Student: A phenylalanine sits on a helix in this site, with leucines and arginines for neighbors. It belongs to our target, a bacterial DUF192 domain-containing protein.

The target sequence is: MIVRNLTRGLVLGDRIRRADTFRLRLLGLMFRPGLEPGEGLWLEPCCQVHTHFMRFPLDLLFLDAEGRVLRALASFPPRRISPAVPGARAVLELPAGAMGETRPGDLVRAFP

The starting minibinder, 72 residues long, is: NDYEDRGPQAVYGVGEDIIFIFLFLDKDGNDVYKLFMIPQSDLDADLEEIFETDSLDEAKAFVKENYGDKIN

Predicted structure:
């Protein structure tokens, strides 16, 4: 799916996968060698993620039910547990740098 | 729903396995910590729930007491 920052007119990714099972949300991107440009993972429902067994950092966007950015964490390192973000209903995981100037208050939307 | 506003609390490499501590809400709205184990060699294996408790400290103690010598 394609994910856009509508507030800033940015394409955040054009090959975003949905993690809609508990297994997919728990395992995430563990052990992958990296992400290609345009790849990412949309975790829903989700308000907190981990980066254990990750081989690369991630940009993390924590989104409410309407797709508003509640928190943006650039280049979140491997071997960590993220904050639990109150009100978050989804998390978008992107290659480091892919969120660009996306910041709290921006509207993010997925297009199937 | 057990997944509402909840997430991973700790992740351990234990020998050739991985243990996750994950926080859920039960039907009464109380915190429940569930521990899952999976082999690193087969991430498609069924997630085995090996322990649950209402205390994160007890969940971490369970891992250390039962797998402490294997923690990576």
């Amino acid at each position: 799916m394609i994910v856009r920052n509508l507030t800033r007119g940015l394409v955040l990714g054009d090959r975003i996968r949905r993690a809609d099972t508990f297994r997919l949300r728990l395992l995430g991107l563990m052990f992958r060698p990296g992400l290609e440009p345009g790849e990412g993972l949309w975790l829903e429902p989700c308000c907190q993620v981990h980066t254990h067994f990750m081989r690369f950092p991630l940009d993390l966007l924590f989104l409410d039910a309407e797709g508003r950015v509640l928190r943006a964490l650039a280049s979140f390192p491997p071997r960590r547990i993220s904050p639990a973000v109150p009100g978050a209903r989804a998390v978008l995981e992107l290659p480091a740098g892919a969120m660009g100037e996306t910041r709290p208050g921006d509207l993010v939307r997925a297009f199937p | 729903n057990d997944y509402e506003d909840r997430g991973p609390q700790a992740v351990y490499g234990v020998g050739e396995d991985i243990i996750f501590i994950f926080l859920f809400l039960d039907k009464d709205g109380n915190d429940v910590y569930k521990l899952f184990m999976i082999p690193q060699s087969d991430l498609d294996a069924d997630l085995e729930e090996i322990f649950e408790t209402d205390s994160l400290d007890e969940a971490k103690a369970f891992v250390k007491e039962n797998y402490g010598d294997k923690i990576n």

How do the two meet?

Tutor: Every structure and outcome here is a computed prediction, with no laboratory measurement behind it. Your phenylalanine is target Phe22, and it touches the binder's own Phe22, along with binder Phe24, Phe36 and Leu47. The binder's first two strands also reach target loops carrying Met30, Phe31 and the stretch from Gln48 to Phe53, while the backbone of a binder loop hydrogen-bonds to target Arg23. We'll call the best design so far the baseline, and each mutant starts from it.

Student: The first mutant has two swaps in the binder's third strand: asparagine in place of Asp31, which has no steady target contact, and tyrosine in place of Phe36, which rests against target Phe22. What happens?

Tutor: The pair is predicted to stabilize the complex and becomes the baseline. Tyr36 keeps the aromatic contact, and Asn31 still has no steady partner. Target Leu27 now touches binder Phe20 instead of binder Leu43. These contacts don't reveal which swap helps.

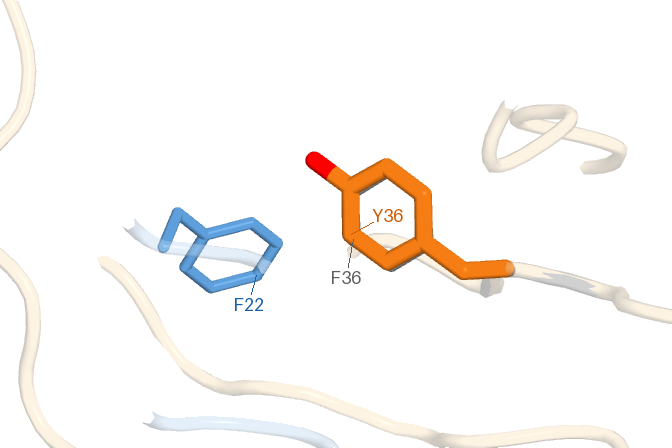
Tyrosine in place of binder Phe36 beside target Phe22, with the old side chain gray, the new one orange and the target blue. The close-ups each come from a single predicted structure, whose polar contacts are dashed; the text goes by what most predictions agree on, which may be fewer bonds.

Student: What about isoleucine in place of Phe20 and aspartate in place of Leu47? On the second strand, Phe20 covers target Leu26, Leu27 and Met30, while Leu47 reaches from a loop to target Phe22, Arg23 and Leu26.

Tutor: That is a large predicted loss. Ile20 reaches only Leu26, and Asp47 trades its packing for a salt bridge with Arg23. Binder Tyr36 picks up target Leu26, but the new contacts probably cannot replace so much hydrophobic burial.

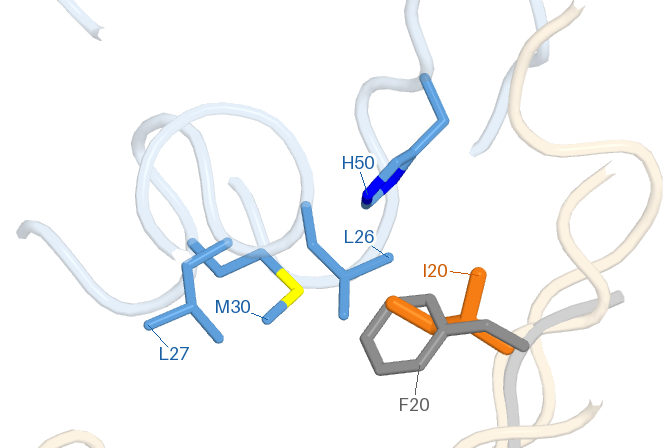
Isoleucine in place of binder Phe20, with target Leu26, Leu27, Met30 and His50.

Student: Suppose the only swap is tryptophan in place of Leu47, against the same target Phe22, Arg23 and Leu26.

Tutor: The calculation strongly disfavors it. Trp47 keeps those partners and adds target Leu27, which binder Leu43 also regains. Meanwhile binder Phe20 leaves Leu27 and touches target His50. The bulky ring may disturb the packing around it, so touching more need not mean fitting better.

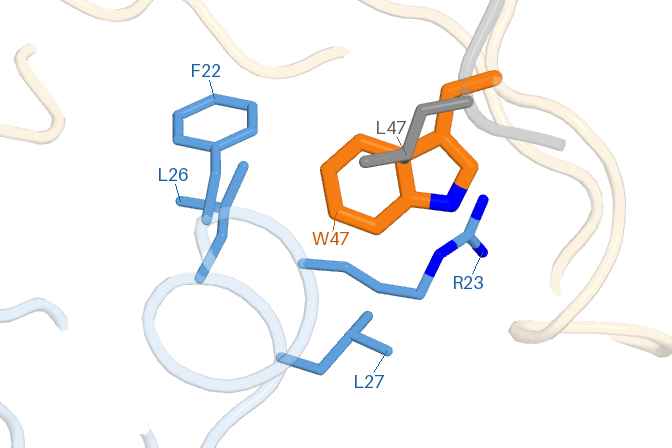
Tryptophan in place of binder Leu47, with target Phe22, Arg23, Leu26 and Leu27.

Student: On the binder's first strand, Gln9 hydrogen-bonds to target Gln48, and on the third, Ile38 grazes target Leu27. How does alanine in place of Gln9 fare with glutamate in place of Ile38?

Tutor: Together they are predicted to destabilize the complex severely, and the binder has no reliable placement. Alanine cannot make that side-chain hydrogen bond, and glutamate brings a charge near a nonpolar patch. Either could be responsible.

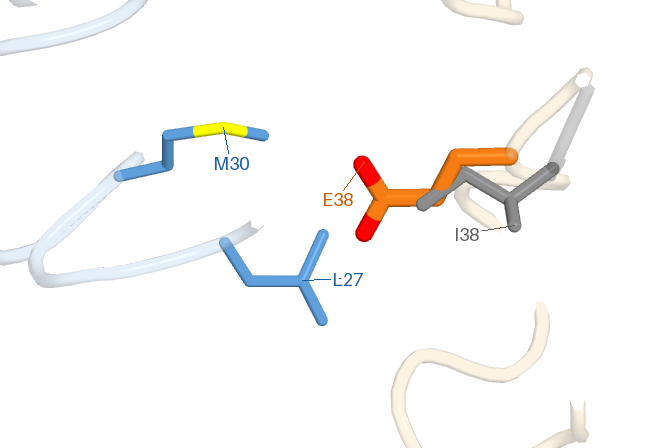
Glutamate in place of binder Ile38, laid onto the baseline's pose near target Leu27 and Met30.

Student: And phenylalanine in place of Gly13, a first-strand residue that just brushes target Phe53?

Tutor: A large predicted loss, with no trustworthy arrangement to read contacts from. There may be no room for a ring here, or the strand may depend on glycine's backbone freedom.

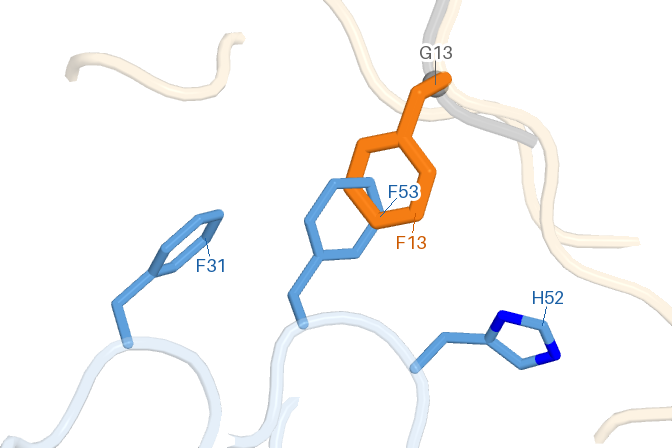
Phenylalanine in place of binder Gly13, laid onto the baseline's pose near target Phe31, His52 and Phe53.

Student: Take phenylalanine in place of Gln9, the partner of target Gln48, with aspartate in place of Gly13, beside target Phe53.

Tutor: This mutant is heavily disfavored, and its docking is uncertain. It removes the glutamine's amide and adds a side chain where glycine has none. That fits a need for either original residue, though the effects can't be separated.

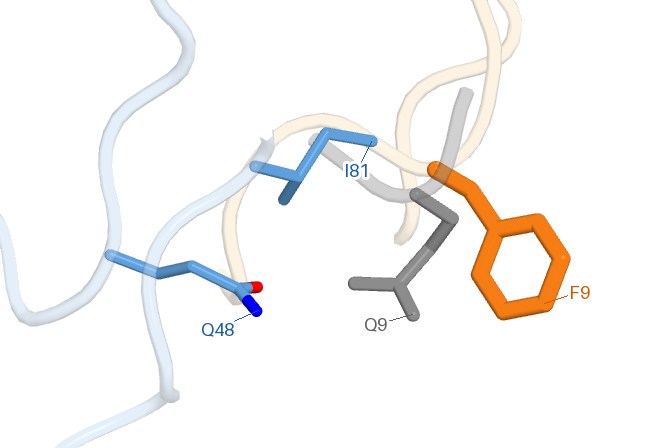
Phenylalanine in place of binder Gln9, with target Gln48 and Ile81.

Student: Back to the binder leucine lying against target Phe22, Arg23 and Leu26. What does phenylalanine in place of Leu47 do?

Tutor: It is predicted to destabilize the complex, though less than tryptophan. Phe47 keeps the old contacts and adds target Leu27, which binder Phe20 again loses. Both aromatic swaps seem to intrude on a surface that Phe20 already serves.

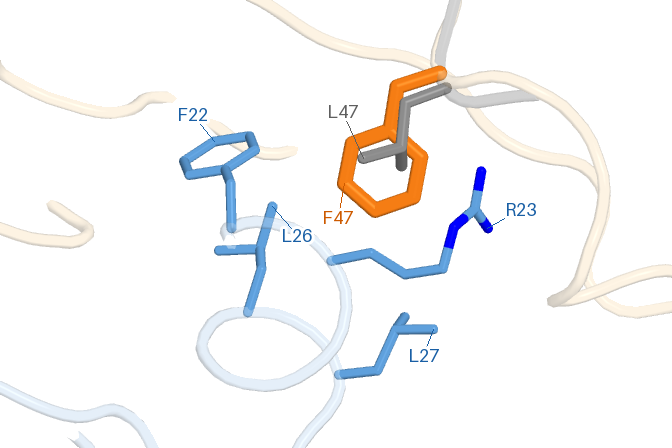
Phenylalanine in place of binder Leu47, with target Phe22, Arg23, Leu26 and Leu27.

Student: Next is tyrosine in place of binder Phe22, which meets target Phe22 and Leu26 from the second strand. With it comes serine in place of Asp54, a loop residue without steady target contact.

Tutor: The calculation favors this pair, and both swaps join the baseline. Tyr22 touches the same residues, and Ser54 makes no lasting contact. The contacts don't explain the gain, and neither swap can claim it alone.

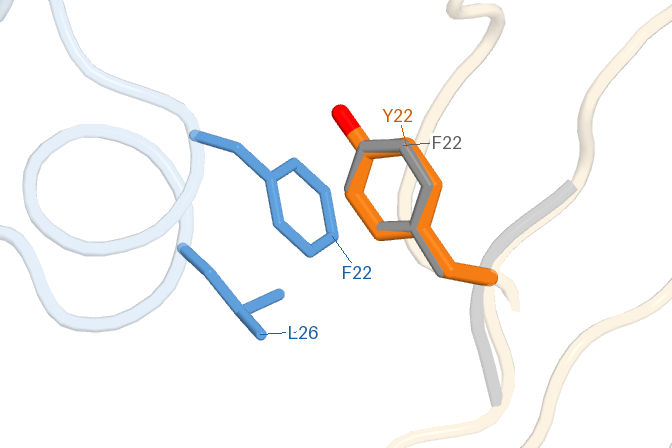
Tyrosine in place of binder Phe22, with target Phe22 and Leu26.

Student: Binder Val11 sits against target His50, His52 and Phe53. What if we have leucine in place of Val11, plus valine in place of that new Tyr22, beside target Phe22 and Leu26?

Tutor: The predicted loss is large, and no dependable binding geometry emerges. Leucine is longer than valine and less inclined to form a strand, so it may fit poorly against that target loop. Val22 could also contribute.

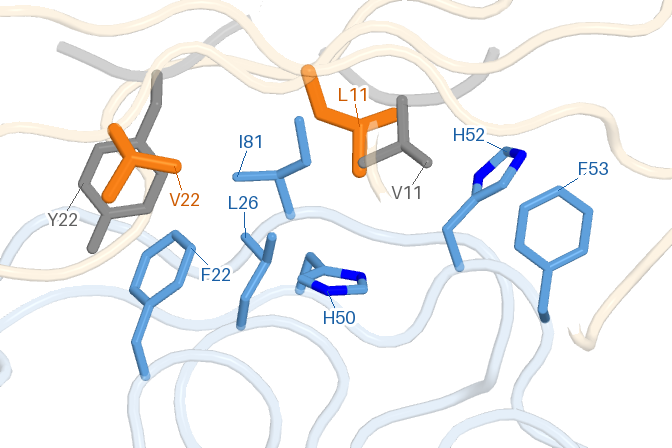
Leucine in place of binder Val11 and valine in place of binder Tyr22, with target Phe22, Leu26, His50, His52 and Phe53.

Student: How about glutamine in place of Pro8 and glutamate in place of Ala45? Pro8 nestles against target Gln48, Val49 and His50, while Ala45, in the binder loop, only skims target Arg23 in this baseline.

Tutor: They are strongly disfavored, leaving the binder's position unresolved. Perhaps flexible glutamine cannot stand in for proline's compact ring. Whatever attraction glutamate might have for the arginine, it doesn't rescue the pair.

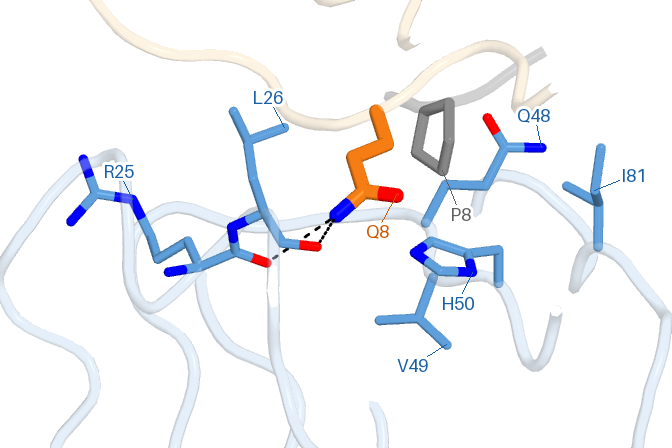
Glutamine in place of binder Pro8, with target residues including Gln48, Val49 and His50.

Student: Now consider methionine in place of Gln9, which bonds to target Gln48, and histidine in place of Phe20, which spans target Leu26, Leu27 and Met30.

Tutor: This combination is predicted to destabilize the complex greatly, and its contacts can't be assigned with confidence. Methionine has roughly glutamine's length without its amide, and histidine is smaller and more polar than phenylalanine. Each plausibly mismatches the chemistry opposite it.

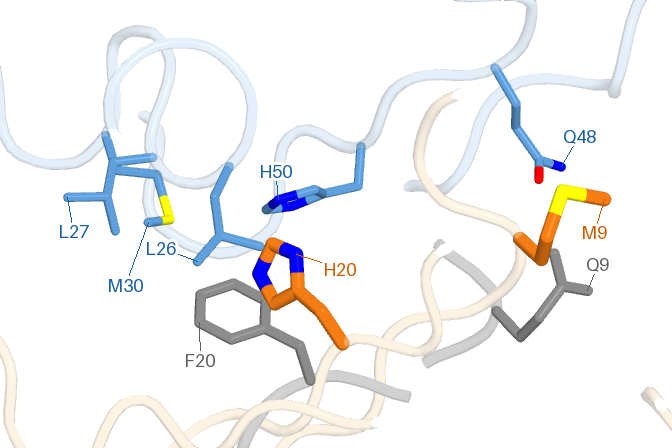
Histidine in place of binder Phe20 and methionine in place of binder Gln9, with target Leu26, Leu27, Met30, Gln48 and His50.

Student: What of valine in place of Pro8 by itself, facing target Gln48, Val49 and His50?

Tutor: It brings a large predicted loss. Val8 holds on to His50 alone. Here the effect belongs to one position, and it suggests that being small and nonpolar isn't enough: proline's ring shape or constrained backbone probably matters.

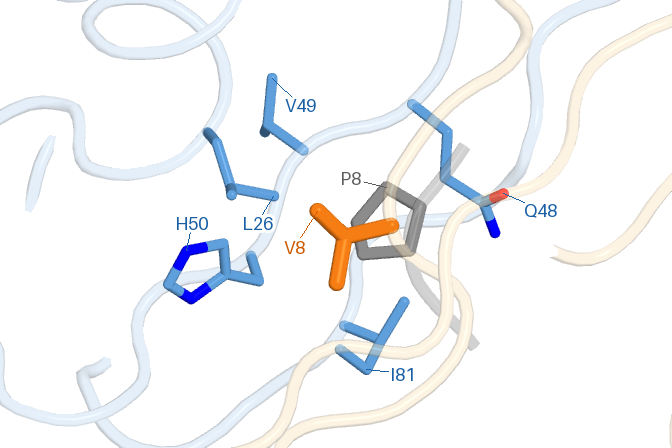
Valine in place of binder Pro8, with target residues including Gln48, Val49 and His50.

Student: And asparagine in place of Tyr22, whose ring lies against target Phe22 and Leu26?

Tutor: That is a predicted gain, so Asn22 enters the baseline. It touches only target Phe22. Elsewhere, binder Asp5 now meets target Phe22 and binder Leu43 reaches target Met30, while binder Pro8 loses target Gln48. The smaller side chain may let the binder settle differently, with its neighbors making up for the missing ring.

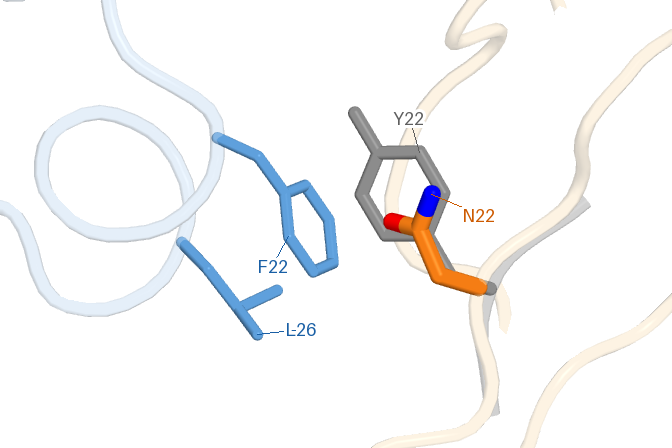
Asparagine in place of binder Tyr22, with target Phe22 and Leu26.

Student: Then take valine in place of Asn22, next to target Phe22, with tryptophan in place of Asp46, a loop residue in marginal contact with target Arg23.

Tutor: The mutant is disfavored by the calculation. Val22 touches both target Phe22 and Leu26, while Trp46 finds no steady partner. Regaining Leu26 is apparently not enough, and an unpartnered tryptophan may carry a cost, but the blame can't be divided.

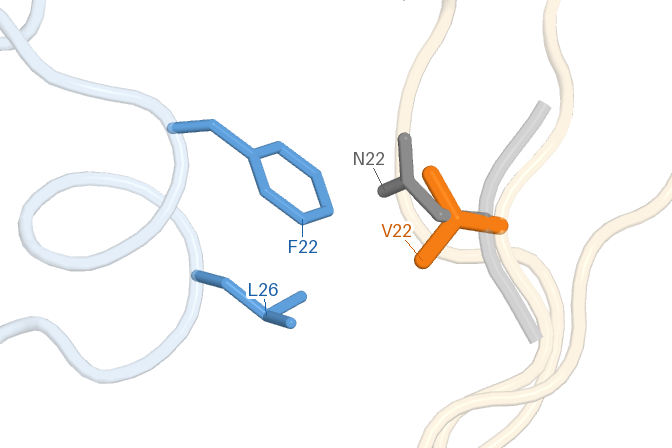
Valine in place of binder Asn22, with target Phe22 and Leu26.

Student: Binder Phe24, on the second strand, also leans on target Phe22. What follows from isoleucine in place of Phe24?

Tutor: It is predicted to destabilize the complex sharply. Ile24 has no steady target contact, and a salt bridge between binder Asp5 and target Arg25 disappears too. The shorter, branched side chain probably cannot cross the gap that the ring fills.

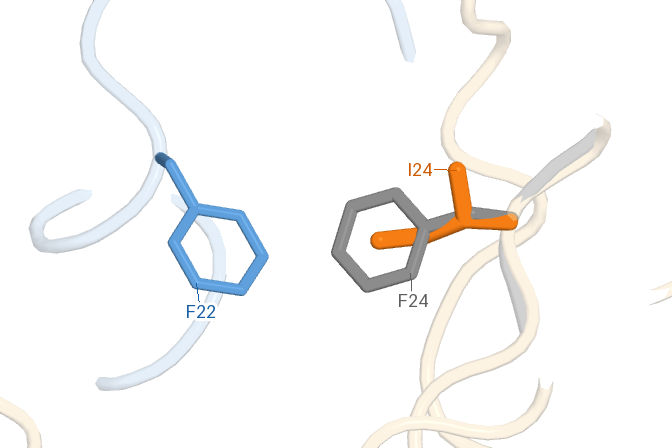
Isoleucine in place of binder Phe24, with target Phe22.

Student: What about phenylalanine in place of Tyr36, restoring the original residue at another contact with target Phe22?

Tutor: The prediction is essentially unchanged, and the baseline keeps Tyr36. Phe36 makes the same contact, so the hydroxyl seems to matter little here. That doesn't prove binder Asn31 causes the first mutant's gain, because the surrounding sequence now differs.

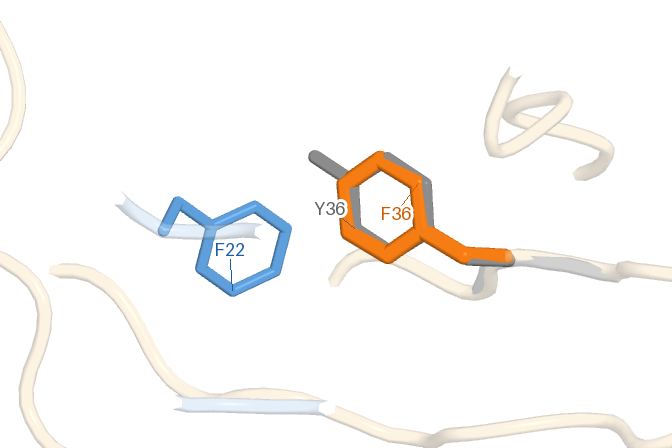
Phenylalanine in place of binder Tyr36, with target Phe22.

Student: Suppose we have glutamine in place of Ile18 and isoleucine in place of Leu43. From the second strand, Ile18 touches target Phe31 and Phe53. Leu43 touches target Met30 and Phe31, and its backbone bonds to target Arg23.

Tutor: The calculation weighs heavily against them. Gln18 still meets both rings, but Ile43 keeps only the backbone bond. Binder Phe20 also exchanges target Leu27 for His50. A polar amide between aromatic rings and the loss of loop packing are both plausible costs.

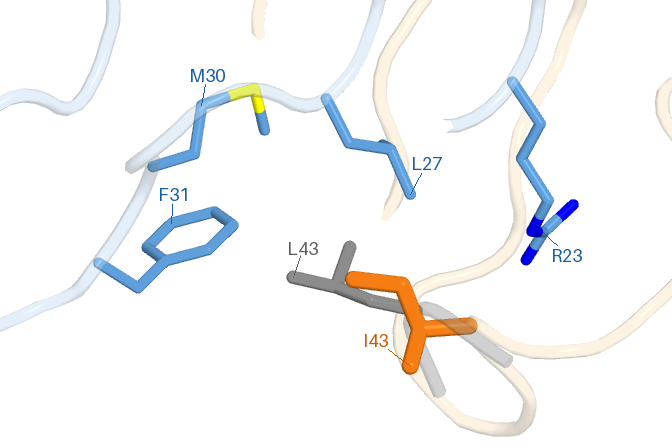
Isoleucine in place of binder Leu43, with target Arg23, Leu27, Met30 and Phe31.

Student: And methionine in place of Ile18, at target Phe31 and Phe53, together with proline in place of Asp44, which hardly reaches target Arg23?

Tutor: A large predicted loss. Met18 touches target Met30 and Phe53 but gives up Phe31. Pro44 makes a backbone hydrogen bond to target Arg23 and meets Leu27, and binder Asp5 and Ile38 gain packing against target Arg25 and Leu27, respectively. However, binder Val11 loses target His50 and Phe53, and binder Phe20 shifts from Leu27 to His50. The additions along the target helix may come at the expense of the fit against its loops.

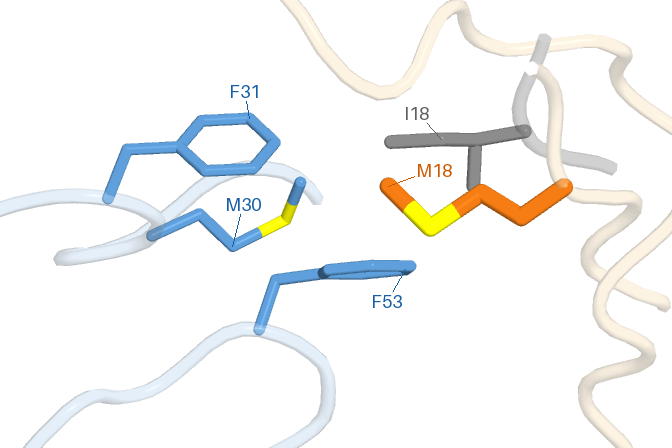
Methionine in place of binder Ile18, with target Met30, Phe31 and Phe53.

Student: Which design comes out best overall?

Tutor: The current baseline, which the calculation strongly favors over the start and whose interface is confidently predicted. It has asparagine in place of Phe22, asparagine in place of Asp31, tyrosine in place of Phe36 and serine in place of Asp54.

Its sequence is: NDYEDRGPQAVYGVGEDIIFINLFLDKDGNNVYKLYMIPQSDLDADLEEIFETSSLDEAKAFVKENYGDKIN

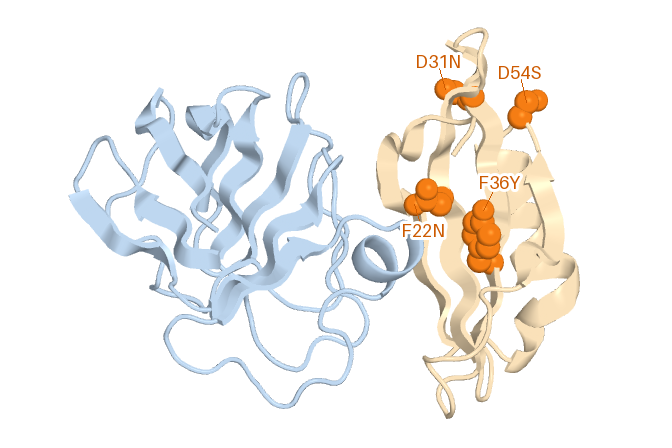
The whole final complex, with the target pale blue, the binder pale orange and side chains that differ from the start as orange spheres.

Student: So what does this target want from a binder?

Tutor: Around target Phe22, the predictions favor a binder with an aromatic ring at position 24, leucine at 47, and either phenylalanine or tyrosine at 36. Binder position 22 needs no ring, as asparagine is preferred to tyrosine there. Against the target loop from Gln48 to Phe53, they favor proline at binder position 8 and glycine at 13. Single swaps support each of these preferences.

The rest is less certain, since it comes from paired swaps. The predictions favor keeping binder Phe20 across target Leu26, Leu27 and Met30, and the nonpolar binder residues Val11, Ile18 and Leu43 against the target's loop rings. The best design also has polar links from binder Gln9 to target Gln48, from binder Asp5 to target Arg25, and from the backbone of binder Leu43 and Ala45 to target Arg23.

On the binder, they argue against aromatic bulk at 13 or 47, valine at 8 and isoleucine at 24, and more tentatively against polar or charged groups at 18, 20, 38 and 47. Extra contacts tend to be disfavored when they displace the packing already there.